# Tuning a nanobody against a DUF4440 domain-containing protein

The target is a DUF4440 domain-containing protein from Actinomycetes.

Target sequence: MPPERVSPTTDVHGHVAAYTAAFATGSGAAVDLFYERDAILVPQPGTALTGTAERLAAYEHLLGFGVPMVAETRHLHVTGDIALSVVEWSMRGTARQGYPLDLSGVSADVLRRGSDGRWRYLINNPFGTVEPQVQ

Starting nanobody, numbered sequentially rather than by an antibody scheme: QWQLVESGGGLVQAGGSLRLSCTASGFTFSKFRNGWYRQTAGNEREWVAFILKFFQTNYADSVKGRFTISRDNAKNTVYLQMNSLKPEDTAVYYCATDRSRYDDAFSWGQGTPVTVSS

Here is the predicted structure of the unmutated complex.
Amino acid sequence: MPPERVSPTTDVHGHVAAYTAAFATGSGAAVDLFYERDAILVPQPGTALTGTAERLAAYEHLLGFGVPMVAETRHLHVTGDIALSVVEWSMRGTARQGYPLDLSGVSADVLRRGSDGRWRYLINNPFGTVEPQVQ
Amino acid sequence: QWQLVESGGGLVQAGGSLRLSCTASGFTFSKFRNGWYRQTAGNEREWVAFILKFFQTNYADSVKGRFTISRDNAKNTVYLQMNSLKPEDTAVYYCATDRSRYDDAFSWGQGTPVTVSS
């Protein structure tokens, strides 16, 4: 059976479910559809990625574990073409590499409705609330 | 040509510390997923710690709070700082890199033995 297509949504309330479905395909290209060309991805505090190649490398790094993302929206606030989204997410399971994976966080994201009516990340900050480990 | 060389193992008393190092040659660590595994006599290798491209870390439950993985991209080296060592940490420790894009799923070092005495 061919994999289902997953596309950015016209209903902002559907964004997180569609994004996690795109993540489940294992395709960095499918995930990248959910980001504006000039979107900022913050894979850790202090690091902002603004280029498509840099963002793609970041998604593909996580996709390489083969563990689905589970996400639940805590807060969503919409004004015009801008939304503030706070999402509790996790990736828990056995990685393709054979070890248990347990990653989680609370993202703080900005979504924007494009001229095509579809909502994409403008700022994606999945680890912004995760404190660095102190040695 | 692609090699991983571990060092830093040895004999230490319980409660002590060791720092393991793994230097890669022939490829760049930061492009891949990197980690440490260990193997005790009569058992399969078990995962200990992993570090992601952007320095996120994850640990086996048995070592959380005692071990810290880190990476120095300039030196192409991954470290495992092992504190509060216990006799059950006795094992041969292996550095590993997941390079699934090109060849075998994993590149392994030769291992560095660690013995923790009571």

All structures and binding changes here come from a model's predictions for each variant, not from measurements.

## CDR3 and its neighboring loops

The first mutant pairs A105E with F106L in CDR3, and its predicted binding improves. The starting nanobody cannot be placed reliably on the target, so there are no old contacts to compare. Now L106 rests against target Y99, while E105 finds no steady partner. Leucine suits an aromatic neighbor, but either mutation could be responsible. Both carry forward.

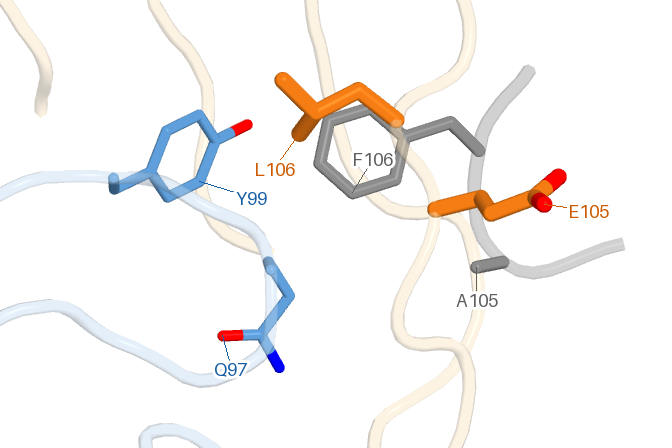
F106L and A105E near target Q97 and Y99, with old side chains in gray, new ones in orange and target residues in blue. The close-ups each come from a single predicted structure, whose polar contacts are dashed; the text counts only contacts that most of the models share.

With F55H and D104A, the nanobody is expected to bind about as tightly as the best design so far. In CDR2, H55 grazes target Q44 as the phenylalanine did, and also brushes Q133. In CDR3, A104 lies against target R96 just as the aspartate did, suggesting that this contact can do without a negative charge. Neither mutation is kept.

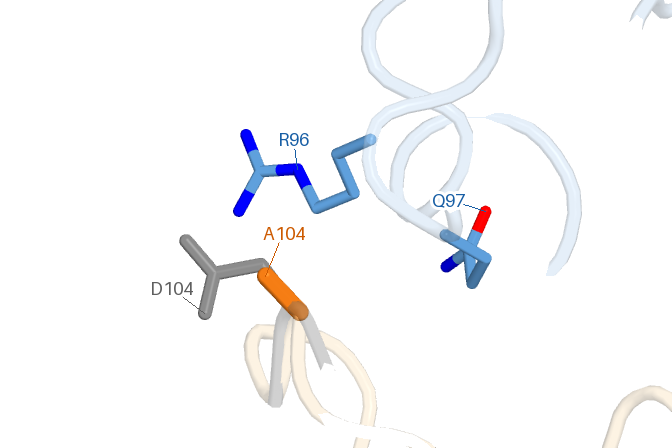
D104A beside target R96 and Q97.

The mutant with F32S and F54I looks like a far worse binder in the model. Before, F32 in CDR1 only skims target H61, whereas F54 in CDR2 nestles among target P43, Q44, L49 and A58. Afterward, no dependable complex emerges. Its broader contact makes F54 the likelier cause, though this pair cannot settle the question.

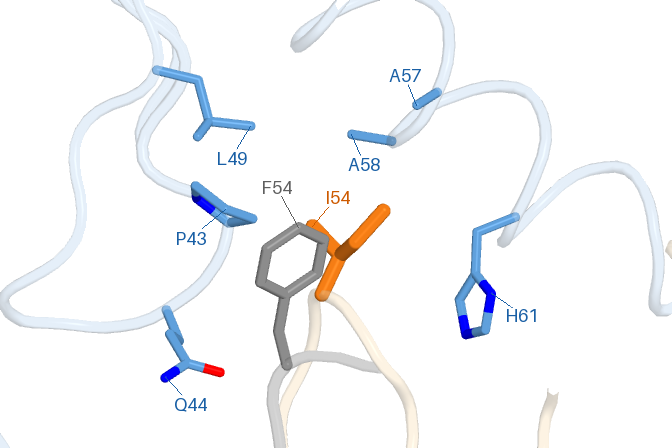
F54I among target P43, Q44, L49 and A58.

Under F55L and R101L, predicted binding improves. Position 55 still only grazes target Q44. In CDR3, R101 gives up a salt bridge to target E60 and a backbone hydrogen bond to R96, while the new leucine lies against both E60 and H61. A nonpolar side chain may fit this helix well, although F55L could contribute too. Both mutations join the best design so far.

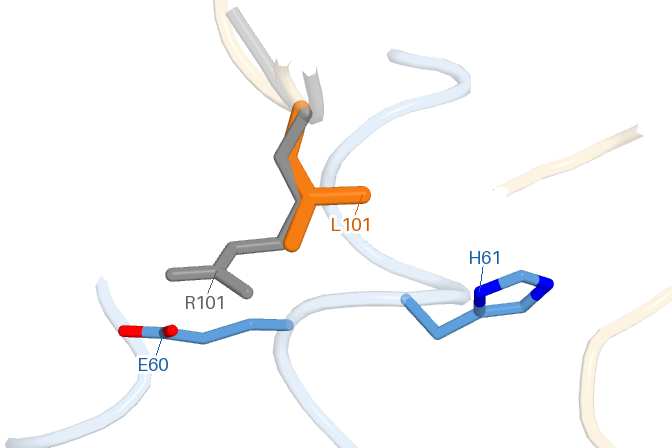
R101L beside target E60 and H61.

## Around target H61 and F65

The sequence containing L52Y and L106T is predicted to bind far more loosely. L52 in CDR2 had sat against target F65 and L103, and L106 against target Q97, but the mutant has no reliable placement. Tyrosine may crowd the hydrophobic patch, or threonine may be too short and polar to stand in for leucine.

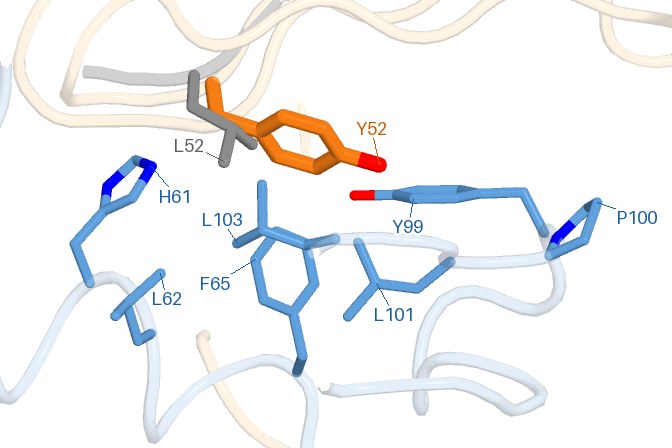
L52Y laid onto the earlier design's pose, near target F65, Y99, L101 and L103.

R33L, in CDR1, looks like a much weaker binder in the prediction. The arginine had hydrogen-bonded to the backbone of target H61 and lain along H61, G64 and F65. With leucine, the model cannot settle on a complex, leaving it unclear whether the lost contacts or the new branched shape are to blame.

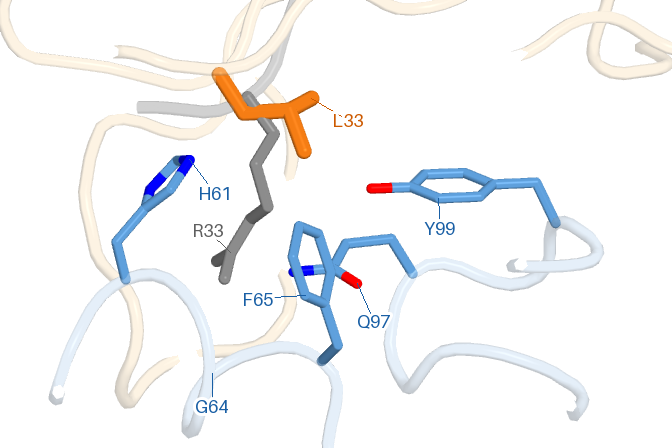
R33L near target H61, G64 and F65.

## Beside target Q44 and E60

Under L55V, predicted binding is sharply impaired. The leucine makes only glancing contact with target Q44, yet the valine mutant has no convincing placement. So light a contact does not explain so large a loss.

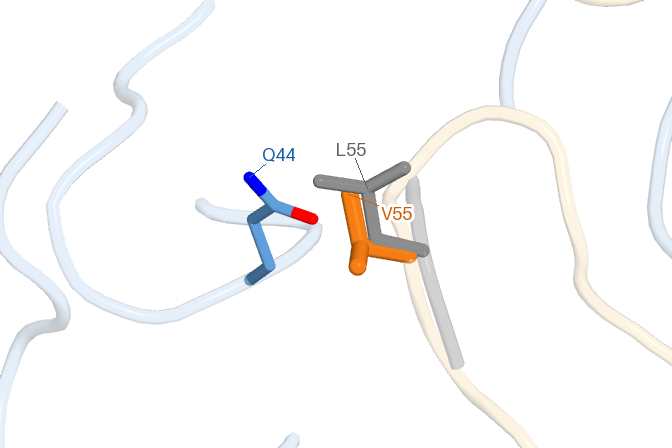
L55V next to target Q44.

The nanobody carrying L101W is expected to bind far more loosely. Its leucine had fitted against target E60 and H61, and with tryptophan the arrangement becomes uncertain. The rigid double ring may be too bulky for a spot that accepts leucine or a flexible arginine.

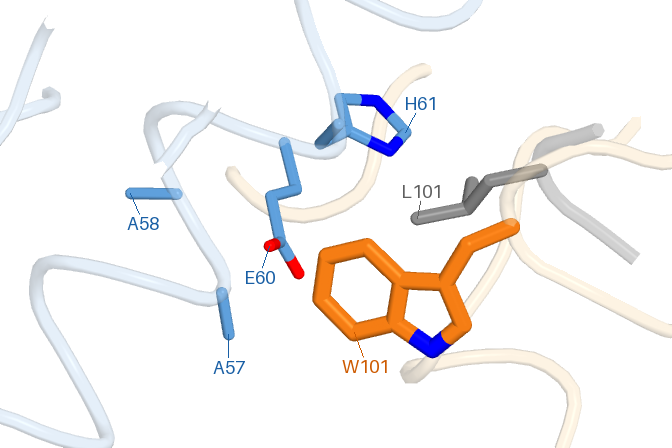
L101W beside target A57, A58, E60 and H61.

L55I is modelled as a worse binder than the best design so far. Isoleucine presses more closely on target Q44 than leucine does, but the nanobody's L101 loses touch with target H61. Both isoleucine and valine branch right next to the backbone, which this part of CDR2 may tolerate poorly.

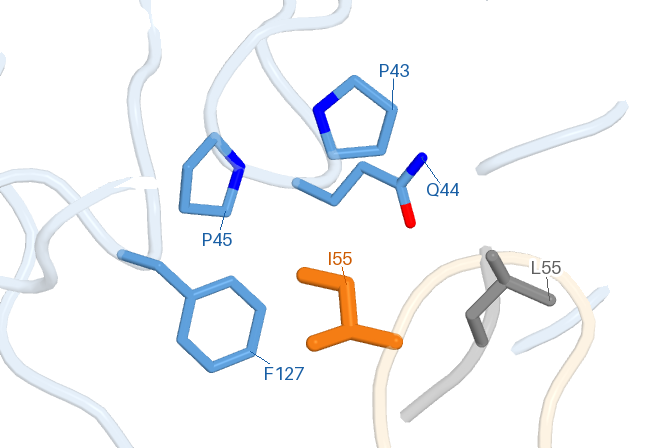
L55I near target P43, Q44, P45 and F127.

## CDR2 across target P43, H61 and Y99

With Q56D, computed binding is severely impaired. Q56 had hydrogen-bonded to the backbone of target P43 while resting on L103 and F127, and the mutant yields no trustworthy complex. Aspartate is shorter, charged and unable to donate a hydrogen bond, so it is probably a poor match for these surroundings.

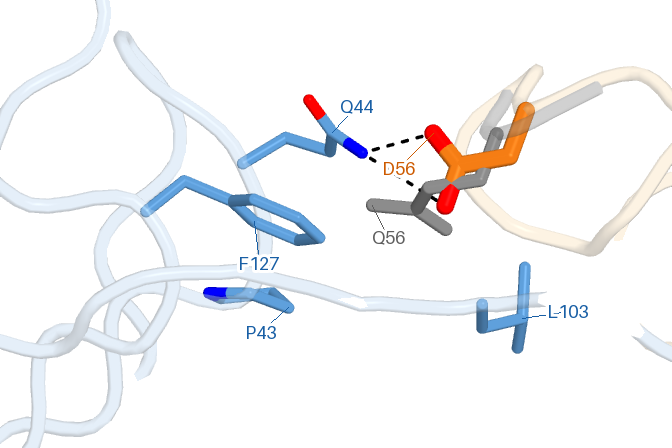
Q56D among target P43, Q44, L103 and F127.

The sequence with K53Y and L106N is predicted to hold the target much more loosely. K53 had leaned on target H61 and made a backbone hydrogen bond to it, while L106 met target Q97. The mutant cannot be positioned with confidence, and the effects of the new ring and the new amide cannot be separated.

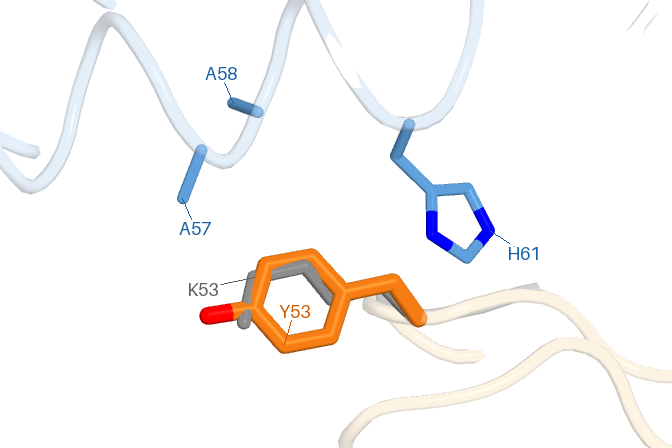
K53Y near target A57, A58 and H61.

Q56V looks like a far poorer binder in the model. Valine loses the hydrogen bond to target P43 and the contact with F127, and only just reaches L103. Nearby, the nanobody's N58 loses its contact with target D102, including a hydrogen bond to that residue's backbone. Glutamine's reach and amide seem to support this whole stretch.

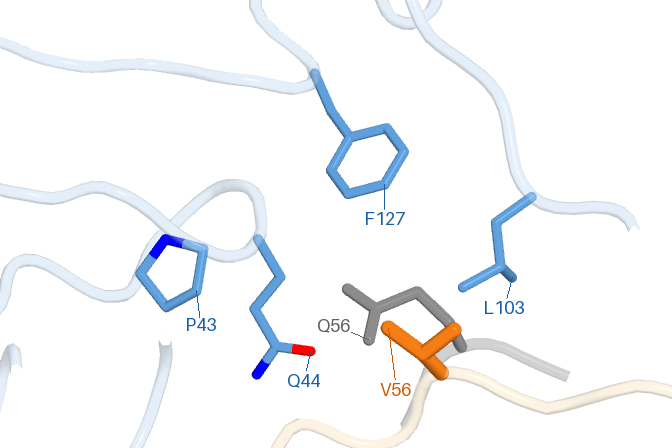
Q56V among target P43, Q44, L103 and F127.

When K31N accompanies Q56V, predicted binding is again heavily impaired. Position 31 in CDR1 skims target H61 with either side chain. V56 trades the glutamine's contacts for a faint touch on target P43 and Q44, and the nanobody's N58 no longer rests on target D102. Given its effect alone, Q56V is enough to account for the drop.

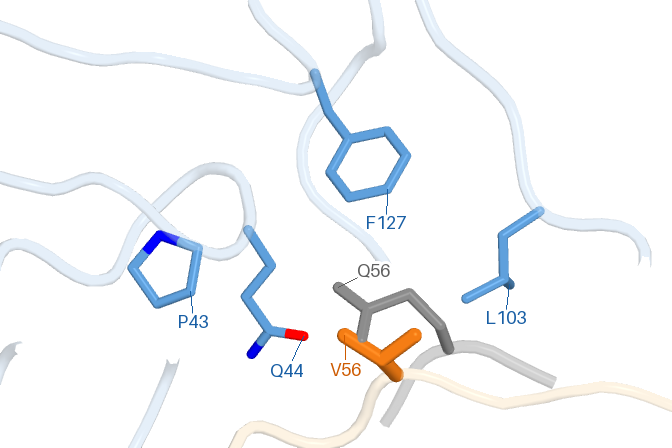
Q56V in the double mutant, with target P43, Q44, L103 and F127.

With F54I alone, the nanobody is expected to bind far less tightly. In the best design so far, F54 covers target P43, Q44 and A58, and without it the model finds no firm placement. Isoleucine is hydrophobic too, so the ring's broad, flat shape probably matters. This mutation could also explain the earlier result with F32S.

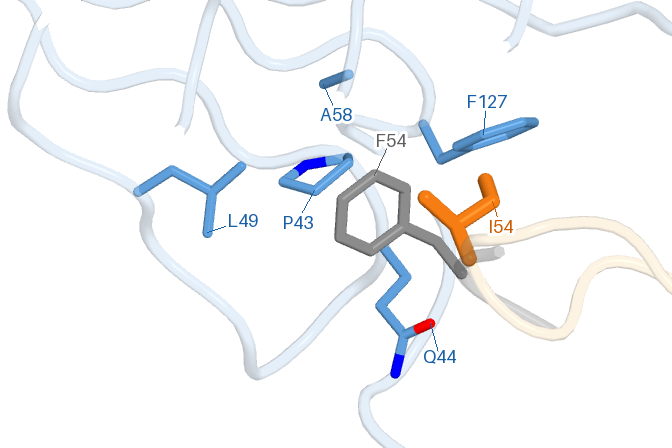
F54I laid onto the earlier design's pose, near target P43, Q44, L49 and A58.

F50L looks neither better nor worse in the prediction. Leucine keeps the phenylalanine's contact with target Y99, and the nanobody's L106 now reaches Y99 as well. An aromatic ring appears optional here, but the mutation is not carried forward.

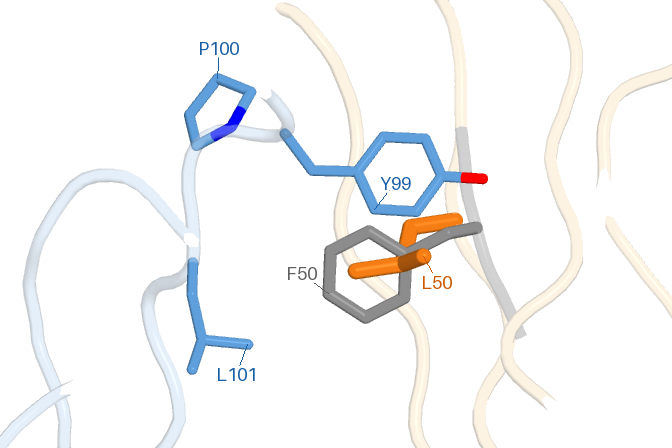
F50L beside target Y99, P100 and L101.

Under F54Y and L106I, modelled binding is greatly impaired. Y54 keeps the contacts with target P43, Q44 and A58 and adds L49, while I106 lets go of target Q97. Elsewhere, the nanobody's Y102 gains a backbone hydrogen bond to target R96, but R33 parts from target G64 and Q56 from target L103. Either the added hydroxyl or the altered branching could be unsettling the interface.

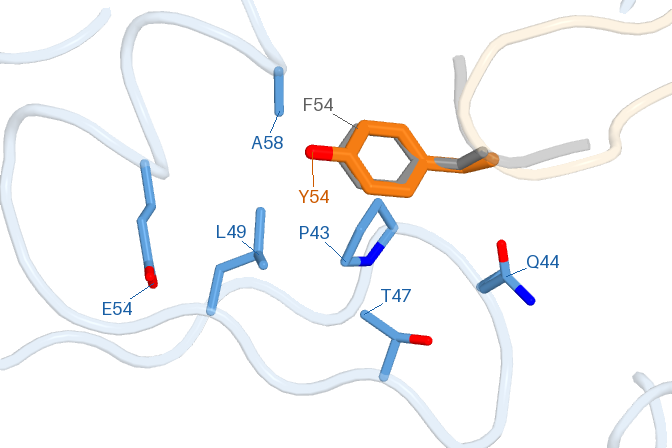
F54Y among target P43, Q44, L49 and A58.

The mutant containing F50N and K53R is predicted to bind much more weakly. F50 had met target Y99 and K53 target H61, and no reliable complex remains. Asparagine removes the nonpolar surface that phenylalanine and leucine share, a plausible cause, though the larger arginine may also fit badly.

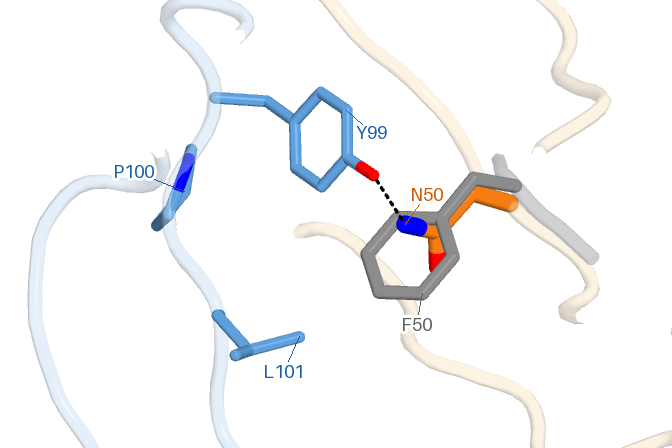
F50N beside target Y99, P100 and L101.

## CDR1 facing target F65

R33A looks like a far better binder in the model, and it is kept. Alanine gives up the arginine's hydrogen bond and its contacts with target H61 and G64, touching only F65. The nanobody's L101 also loses target H61. In exchange, L52 reaches the target's own L101, and D98 in CDR3 settles against target Q97 and hydrogen-bonds to Y99. Since leucine fares so poorly at position 33, small size is the likely benefit, giving the neighboring loops room to close in.

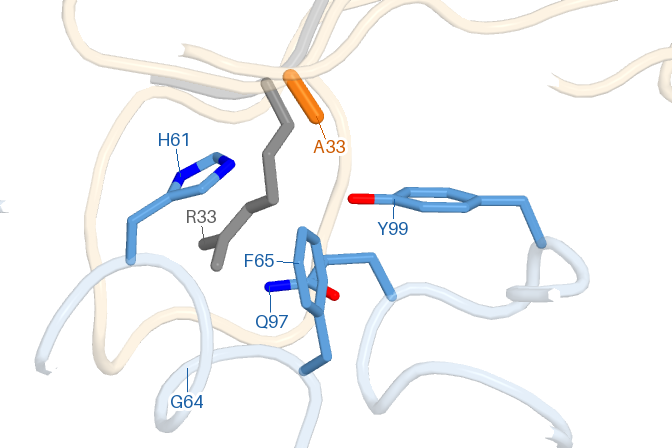
R33A near target H61, G64, F65, Q97 and Y99.

## The interface as a whole

The best design overall carries R33A, F55L, R101L, A105E and F106L. It forms a confidently modelled complex and is predicted to bind far better than the start.

Final sequence: QWQLVESGGGLVQAGGSLRLSCTASGFTFSKFANGWYRQTAGNEREWVAFILKFLQTNYADSVKGRFTISRDNAKNTVYLQMNSLKPEDTAVYYCATDRSLYDDELSWGQGTPVTVSS

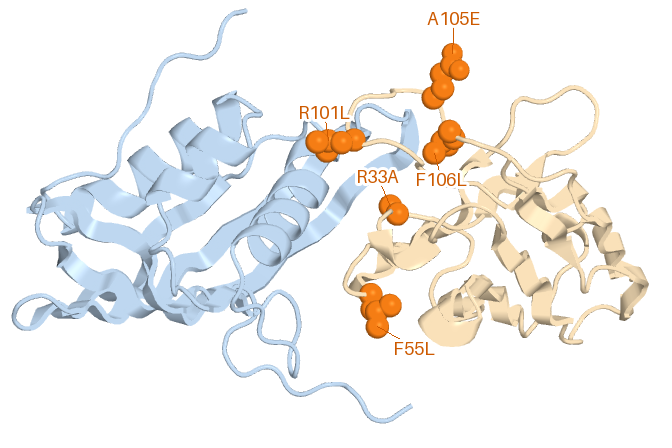
The final complex, with the target in pale blue, the nanobody in pale orange and the side chains that differ from the start as orange spheres.

The predictions favor an interface built around CDR2. The clearest preferences are phenylalanine at 54, against target P43, Q44, L49 and A58, and glutamine at 56, which links the target's P43 backbone with L103 and F127. Phenylalanine or leucine at 50 covers target Y99 alongside framework W47. L52 on the hydrophobic patch around target F65, K53 on target H61 and L106 on target Q97 and Y99 also seem worth keeping, though they change only in double mutants.

Around that core, the model favors a small alanine at nanobody position 33 and the pair of leucines at 55 and 101. It disfavors leucine or arginine at 33, isoleucine at 54, valine or isoleucine at 55, short replacements such as aspartate or valine at 56, and a bulky tryptophan at 101.